Scientist: The target is a DUF4440 domain-containing protein from Gracilibacillus, and the binder is a nanobody.
Target sequence: MNENVKAHLQQLEESHLQSEVKSSSKKLAQILANDFQEIGSSGILINKAMCLEGGVDLDEMSLHNYQVEQLAPDVVLATYYVMNHSKERNTLRSSIWKYIDGRWQLSFHQGTITNLSLEEIKKSLVRPIRNVATSEITEIKASR
Starting binder, numbered straight along the chain: EVQLVESGGGLVQAGGSLRLSCVASGIDISKVNIAWYRQPPGNERDWVATIFIELIRYADSVKGRFTVSRDNAKNTLYLQMNSLEPEDTATYYCWDQVNDIWGQGTLVTVSS

The two are predicted to dock like this:
């Protein structure tokens, strides 16, 4: 059902990543919603104006395991994995795409640095930070 | 090679109607976000209407007067414009969001 929406958004997501790398202000302005917000992997807050003023970055990146969930007819959550081959750094990404003014626009983006491999992500299950292993709660484990 | 070709523009009196066509090649319009935009003289391009799969949206300024549609067999997007006003005067473009391809445009002039 969402196969065409998924394919469309994956192409836009790749264009977003490429535009940030190439610092294409015109393409970024088309893709980013006016209220766009980003939480960078370093914990800084980024808005649309900051993205449009960004410098040139020649990093080689590839996008993997693109998944979409329709939250509303005009709102999609995308989650995926990015390999930054230039920095040998991988990130888990989330994006909220909204259908605004007759086009899909990126309203939110967050990247988180990860040591998990792509294979581990493809096999992983959603787990709580705290597990109840028996009939009693015995400890709180820090996530690593 | 993706191409979009608009046609159907012309001179029309206020209150009149006009139908624009956008013929696409190199893409399947039933699977992509294709939008109508317009550029009034001396101004920036403004979004007008879009159809994507089951999503159909209009700018507030044209709701109730304009209708976007498509003919998948002809790979053609249409814009039916009724109750035209002088402020609708613009060059009308169709746009494929994914490929970032614009047509060359068709001029619509609405006289009072």
């Amino acid at each position: 059902m969402n196969e065409n929406v998924k394919a469309h958004l994956q192409q836009l997501e790749e264009s977003h990543l490429q535009s940030e790398v190439k610092s294409s202000s015109k393409k970024l302005a088309q893709i980013l919603a006016n209220d766009f917000q980003e939480i960078g992997s370093s914990g800084i807050l980024i808005n649309k104006a900051m993205c449009l003023e960004g410098g040139v970055d020649l990093d080689e990146m590839s996008l993997h395991n693109y998944q979409v969930e329709q939250l509303a007819p005009d709102v999609v959550l995308a989650t995926y994995y990015v390999m930054n081959h230039s920095k040998e750094r991988n990130t888990l990404r989330s994006s909220i795409w909204k259908y605004i003014d007759g086009r899909w626009q990126l309203s939110f983006h967050q990247g988180t640095i990860t040591n998990l491999s792509l294979e581990e992500i493809k096999k992983s299950l959603v787990r709580p930070i705290r597990n109840v292993a028996t009939s009693e709660i015995t400890e709180i484990k820090a996530s690593r | 090679e993706v191409q979009l070709v608009e046609s159907g523009g012309g001179l029309v009196q206020a209150g009149g109607s006009l139908r624009l066509s956008c013929v696409a090649s190199g893409i399947d319009i039933s699977k992509v976000n294709i939008a109508w935009y317009r550029q009034p003289p001396g101004n920036e391009r403004d979004w007008v209407a879009t159809i994507f799969i089951e999503l159909i949206r209009y700018a507030d300024s044209v709701k109730g007067r304009f209708t976007v549609s498509r003919d998948n067999a002809k790979n053609t997007l249409y814009l039916q414009m009724n109750s035209l006003e002088p402020e609708d005067t613009a060059t009308y473009y169709c746009w494929d969001q994914v490929n970032d391809i614009w047509g060359q445009g068709t001029l619509v002039t609405v006289s009072s």
Every structure and every effect on binding discussed here is computed, scored at the interface of a predicted model, and none is measured.

Scientist: My supervisor asked me to check the first candidate, so I'd be grateful for help: is the V32->T version, changed in CDR1, a better binder than the template?

Colleague: Yes, it's predicted to be the better binder. V32 has no steady contact with the target, while T32 just grazes the target's H8. Perhaps a polar side chain suits this edge better than a greasy one, though so light a touch explains little. T32 joins the template.

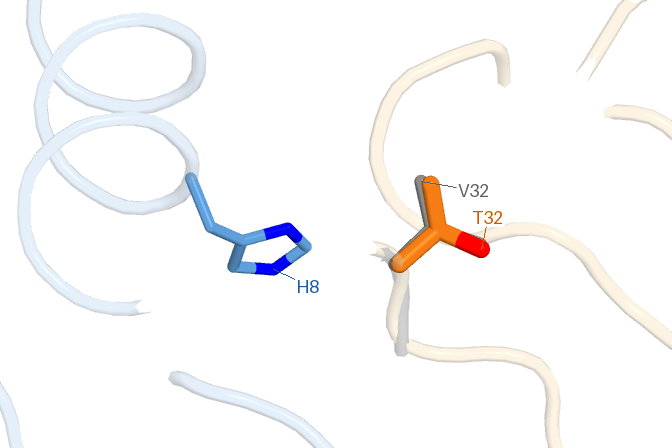
Close-up of V32->T, with the old binder laid onto the new pose: old side chain gray, new one orange, the target's H8 blue. Each close-up shows one of several predicted models, with close polar atoms joined by dashes; a bond that most other predictions lack is treated as absent in the text.

Scientist: Could L55->F, in CDR2, cost the binder some of its grip on the target?

Colleague: Yes, the modelled grip loosens. L55 rests against the target's Y99 and W104, and F55 does too. Around it, the binder's R57 gains a salt bridge with the target's D74, but F52 loses its contact with Y99. My inference is that the bulkier ring disturbs its neighbors more than the new salt bridge repays. L55 stays.

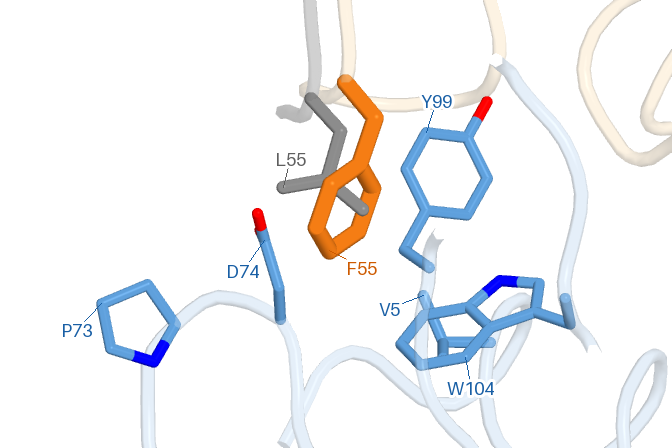
Close-up of L55->F with the target's V5, P73, D74, Y99 and W104.

Scientist: True or false: Q97->L, in CDR3, would boost the binder's affinity for the target.

Colleague: False; predicted affinity goes down, and by a lot. Q97 lies against the target's L12 and R103, and its side chain hydrogen-bonds to the backbone of W104. The model can't place L97 with confidence. Leucine has no polar group to make that bond, which probably matters here. The template keeps Q97.

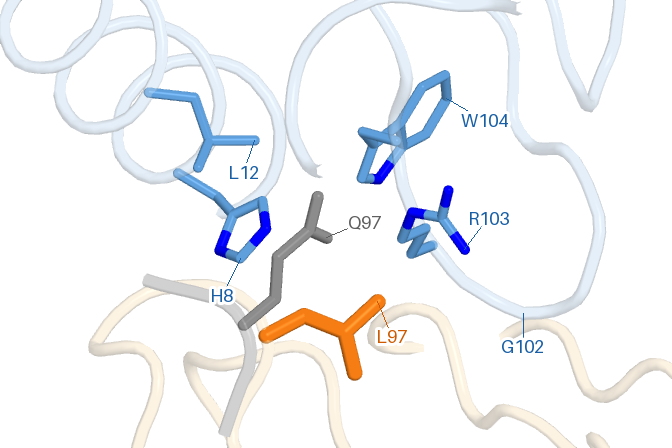
Close-up of Q97->L, with the variant laid onto the earlier design's pose, beside the target's H8, L12, G102, R103 and W104.

Scientist: Hey, R57->N in CDR2: good idea or bad idea for binding?

Colleague: Bad idea; predicted binding drops sharply. Both R57 and N57 touch the target's Y99, so the contacts alone don't explain the size of the fall. Asparagine is shorter and uncharged, and losing arginine's reach and positive charge is a plausible reason. R57 stays.

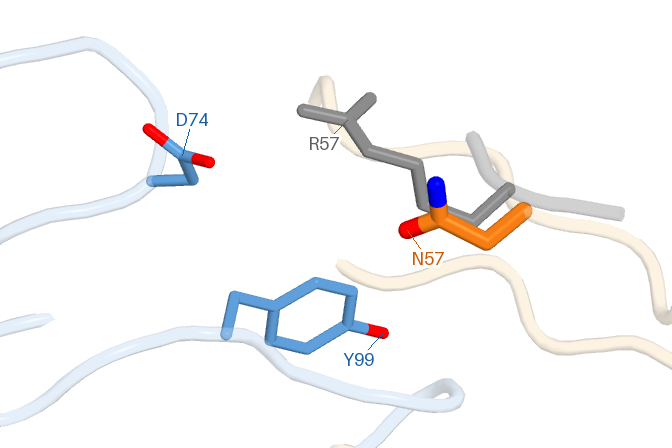
Close-up of R57->N with the target's D74 and Y99.

Scientist: I've been asked to check a double mutation in CDR3 as well: is the Q97->V/V98->I version a better binder than the template?

Colleague: No, it's predicted to be a much poorer one. Q97 brings the hydrogen bond to W104's backbone, and V98 nestles against the target's H8, Q11 and L12. Neither replacement gets a reliable position. Valine, like leucine, can't make Q97's side-chain bond, but with both residues changed, the blame can't be divided. Neither mutation is kept.

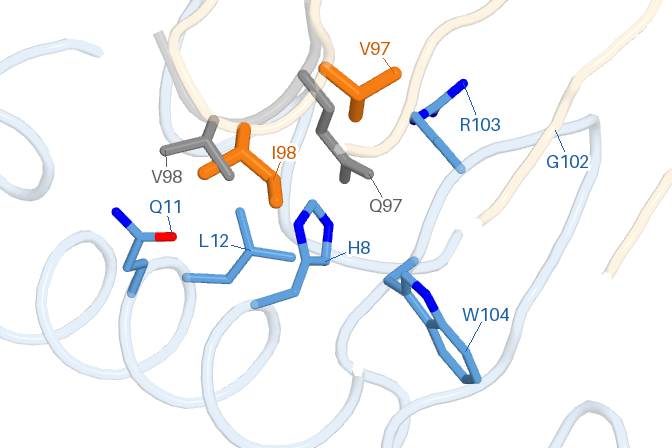
Close-up of Q97->V/V98->I, with the variant laid onto the earlier design's pose, beside the target's H8, Q11, L12, G102, R103 and W104.

Scientist: Could E54->D, in CDR2, cost the binder some grip?

Colleague: No, the predicted grip stays about as it was. Neither E54 nor D54 has a steady contact with the target, and the negative charge is kept, so there is little here to change. The template keeps E54.

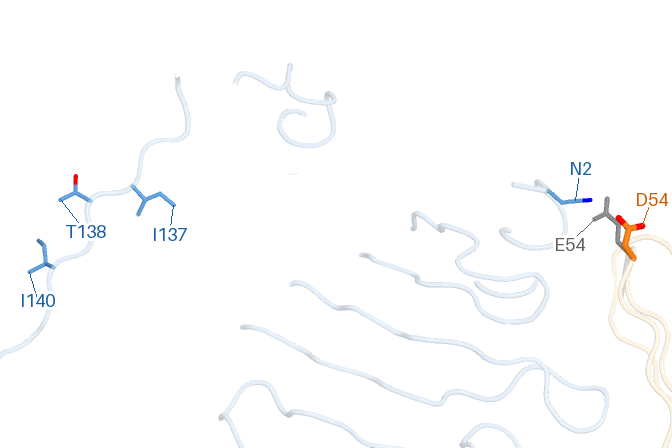
Close-up of E54->D with the target's N2, I137, T138 and I140.

Scientist: True or false: V98->H would boost affinity.

Colleague: False; predicted affinity falls a long way. V98 is a compact, greasy side chain set against the target's H8, Q11 and L12. H98 is larger and more polar, and the model finds no dependable place for it. It seems a poor match for that spot. V98 stays.

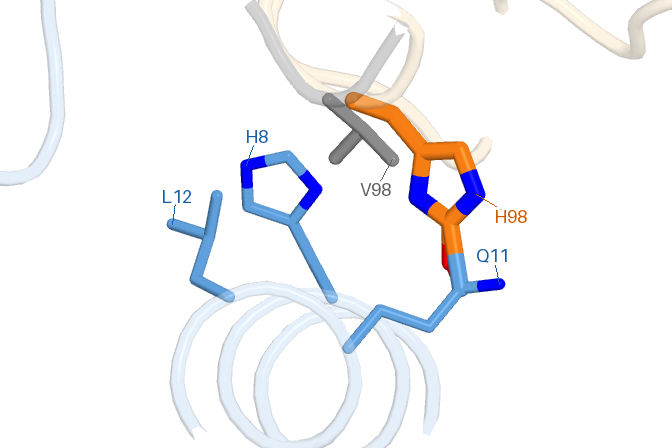
Close-up of V98->H with the target's H8, Q11 and L12.

Scientist: Hey, what about V98->Y: good idea or bad idea?

Colleague: Bad idea; predicted binding drops steeply. Y98 still meets the target's H8 and Q11 but no longer L12. Nearby, Q97 picks up a contact with H8, while L55 loses W104. Size is the likely problem, since tyrosine is far bulkier than valine. V98 remains in the template.

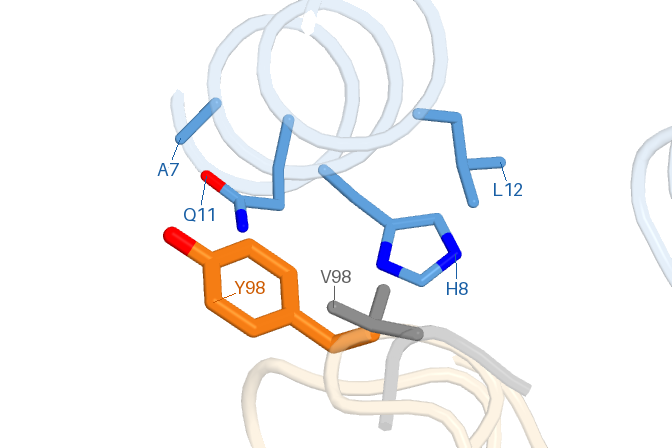
Close-up of V98->Y with the target's A7, H8, Q11 and L12.

Scientist: Another one to check: is the W95->E version, in CDR3, a better binder than the template?

Colleague: No, it's a far poorer binder by prediction. W95 lies against the target's R103. Glutamate has the opposite charge to that arginine, so it might look suitable, yet E95 has no trustworthy pose. The inference is that tryptophan's broad aromatic surface does work here that a small charged group doesn't replace. W95 stays.

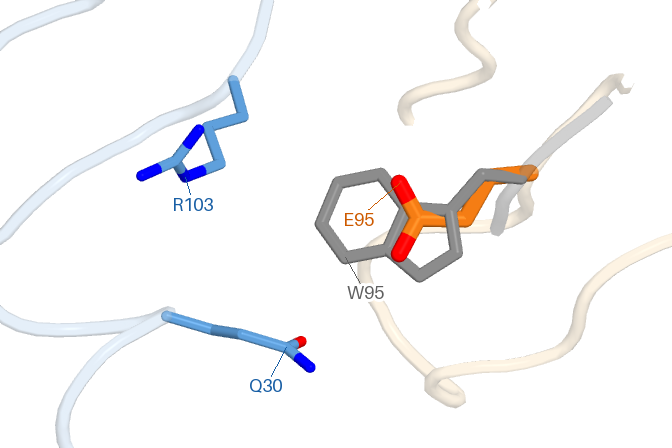
Close-up of W95->E, with the variant laid onto the earlier design's pose, beside the target's Q30 and R103.

Scientist: Could I53->L/D100->N, one mutation in CDR2 and one in CDR3, cost the binder some grip?

Colleague: Yes, the modelled grip loosens badly. I53 touches the target's N2, N4 and V5, and D100 hydrogen-bonds to its Q30. Neither new side chain is placed with confidence. Asparagine lacks aspartate's charge, which may weaken the link to Q30, but this pair can't show which mutation does the harm. Both are dropped.

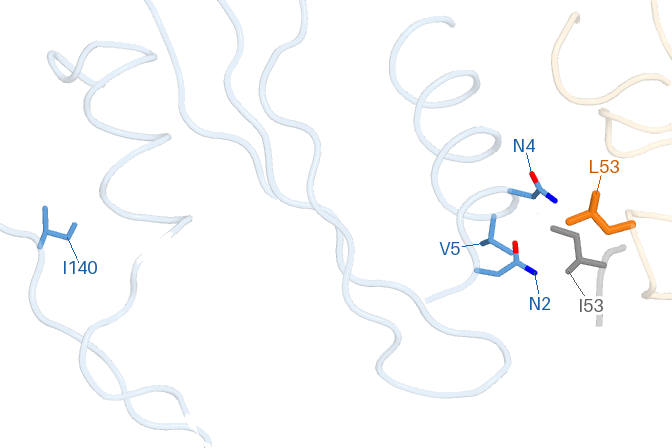
Close-up of the I53->L part of the double mutation, with the target's N2, N4, V5 and I140.

Scientist: True or false: F52->Q/Q97->L would boost affinity.

Colleague: False; predicted affinity goes down heavily. F52, in CDR2, is in contact with the target's V5, H8, Y99 and W104, and Q97 has its bond to W104's backbone. Both replacements are left without a clear position. Q97->L is already very costly alone, so this candidate says little about F52->Q itself. The template is unchanged.

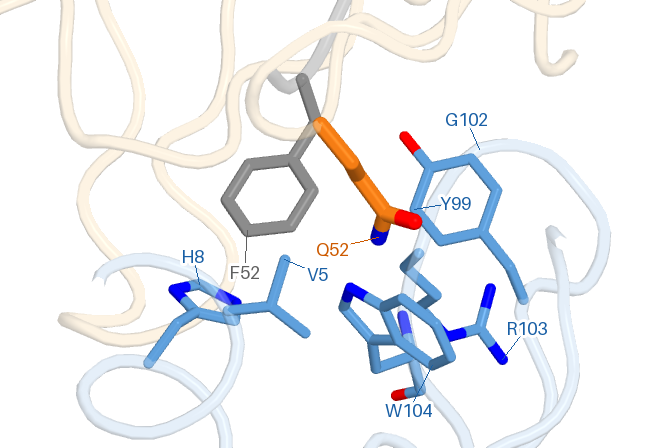
Close-up of the F52->Q part of the double mutation, with the variant laid onto the earlier design's pose, beside the target's V5, H8, Y99, G102, R103 and W104.

Scientist: Hey, I53->L/Q97->E: good idea or bad idea?

Colleague: Good idea; predicted affinity rises. E97 keeps the contacts with the target's L12 and R103 and the hydrogen bond to W104's backbone, then adds a hydrogen bond to H8 and contact with W104's side chain. L53 keeps only N4 of I53's three neighbors. The gain plausibly comes from E97, whose negative charge also suits nearby R103, but the pair isn't separated. Both mutations enter the template.

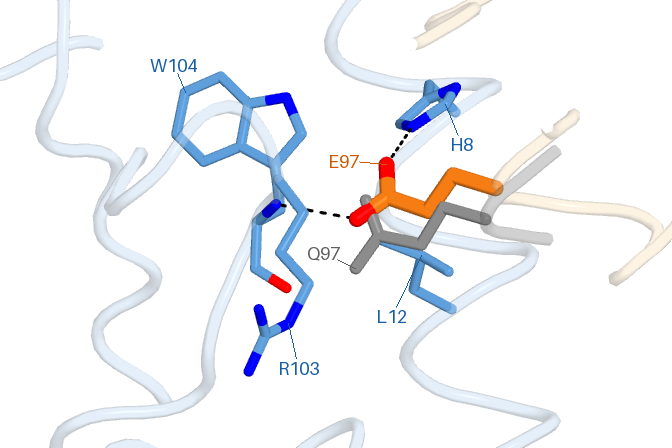
Close-up of the Q97->E part of the double mutation, with the target's H8, L12, R103 and W104.

Scientist: Next to check is T50->S, in CDR2: is that version a better binder than the template?

Colleague: Yes, it's the better binder by prediction. S50 keeps what T50 has, a side-chain hydrogen bond to the backbone of the target's G102 and contact with that glycine. The contacts therefore don't explain the gain; serine's smaller size may ease the fit. S50 is carried forward.

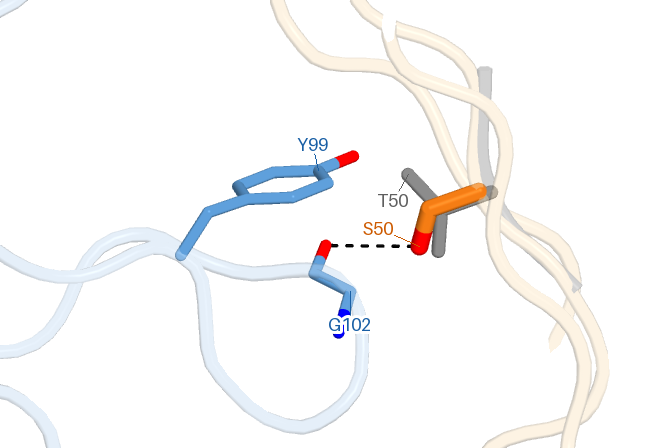
Close-up of T50->S with the target's Y99 and G102.

Scientist: Could K31->V/L53->Y, in CDR1 and CDR2, cost the binder some grip?

Colleague: Yes, the grip is expected to loosen. V31 still touches the target's N4, as K31 does, and Y53 even adds a hydrogen bond to N4. On contacts alone this looks harmless, so they don't account for the loss. Giving up lysine's charge or adding tyrosine's bulk could matter, but the two aren't tested apart. K31 and L53 stay.

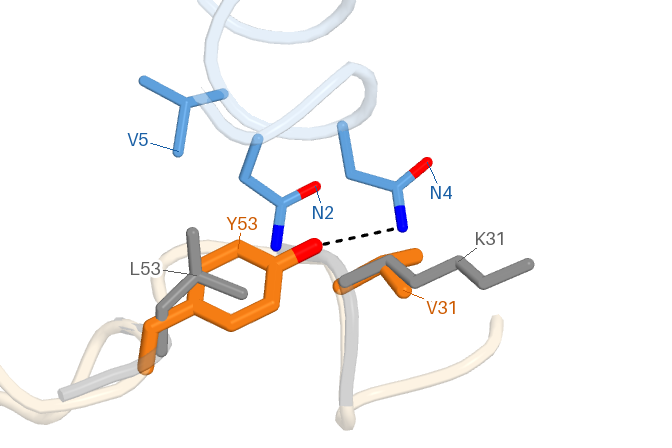
Close-up of K31->V/L53->Y with the target's N2, N4 and V5.

Scientist: True or false: F52->L would boost affinity.

Colleague: False; predicted affinity drops severely. L52 still reaches the target's Y99 and W104 but loses V5 and H8. The surroundings shift too: K31 lets go of N4, and S50 swaps its G102 contacts for a hydrogen bond to Y99, while L55 gains D74. Leucine is probably too small to fill phenylalanine's place. F52 stays.

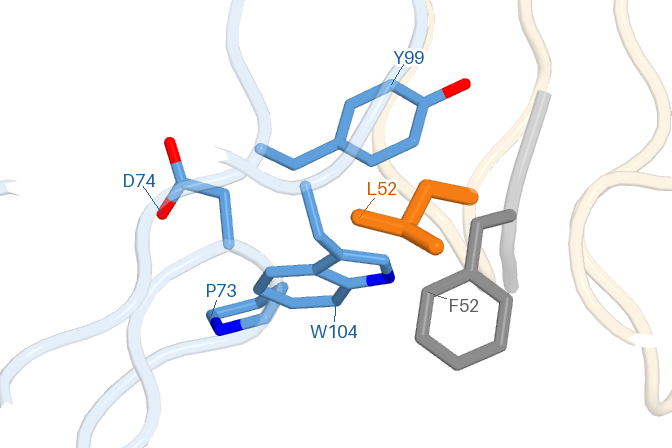
Close-up of F52->L, with the old binder laid onto the new pose, beside the target's P73, D74, Y99 and W104.

Scientist: So which design comes out best overall?

Colleague: The template as it now stands, with V32->T, T50->S, I53->L and Q97->E. It is predicted to bind far better than the starting binder.
Best design: EVQLVESGGGLVQAGGSLRLSCVASGIDISKTNIAWYRQPPGNERDWVASIFLELIRYADSVKGRFTVSRDNAKNTLYLQMNSLEPEDTATYYCWDEVNDIWGQGTLVTVSS

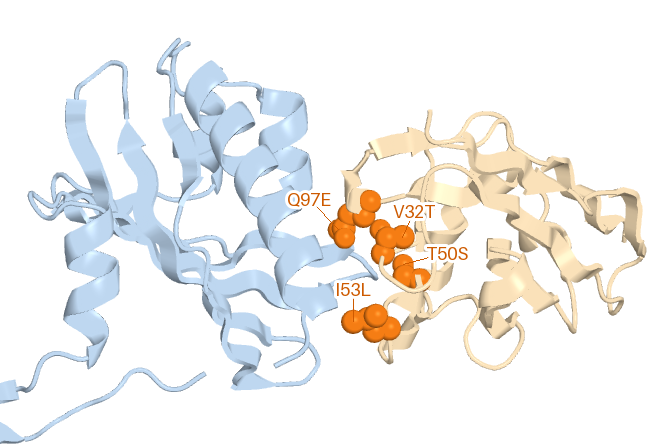
The whole complex of the best design, target pale blue and binder pale orange, with the side chains that differ from the start as orange spheres.

Scientist: What does this target want from a binder, then?

Colleague: The predictions favor a polar side chain at 97 that can hydrogen-bond to W104's backbone. Glutamate looks best, with its extra bond to H8, though it arrived together with I53->L; leucine is strongly disfavored. Next door, 98 should stay small and greasy against H8, Q11 and L12, without histidine's polarity or tyrosine's bulk.

Position 52 wants a large aromatic to span V5, H8, Y99 and W104, and 95 wants tryptophan against R103. Position 57 wants arginine, which in the final model touches Y99 and pairs with D74. Leucine is favored over phenylalanine at 55, and at 50 a small hydroxyl side chain that bonds to G102's backbone.

N33 also hydrogen-bonds to Y99 and to G102's backbone, but no mutation tests it. Keeping K31 and D100 is the cautious choice, since each was changed only alongside another residue. And a similar contact list is no guarantee: R57->N keeps its contact with Y99 and is still predicted to bind far worse.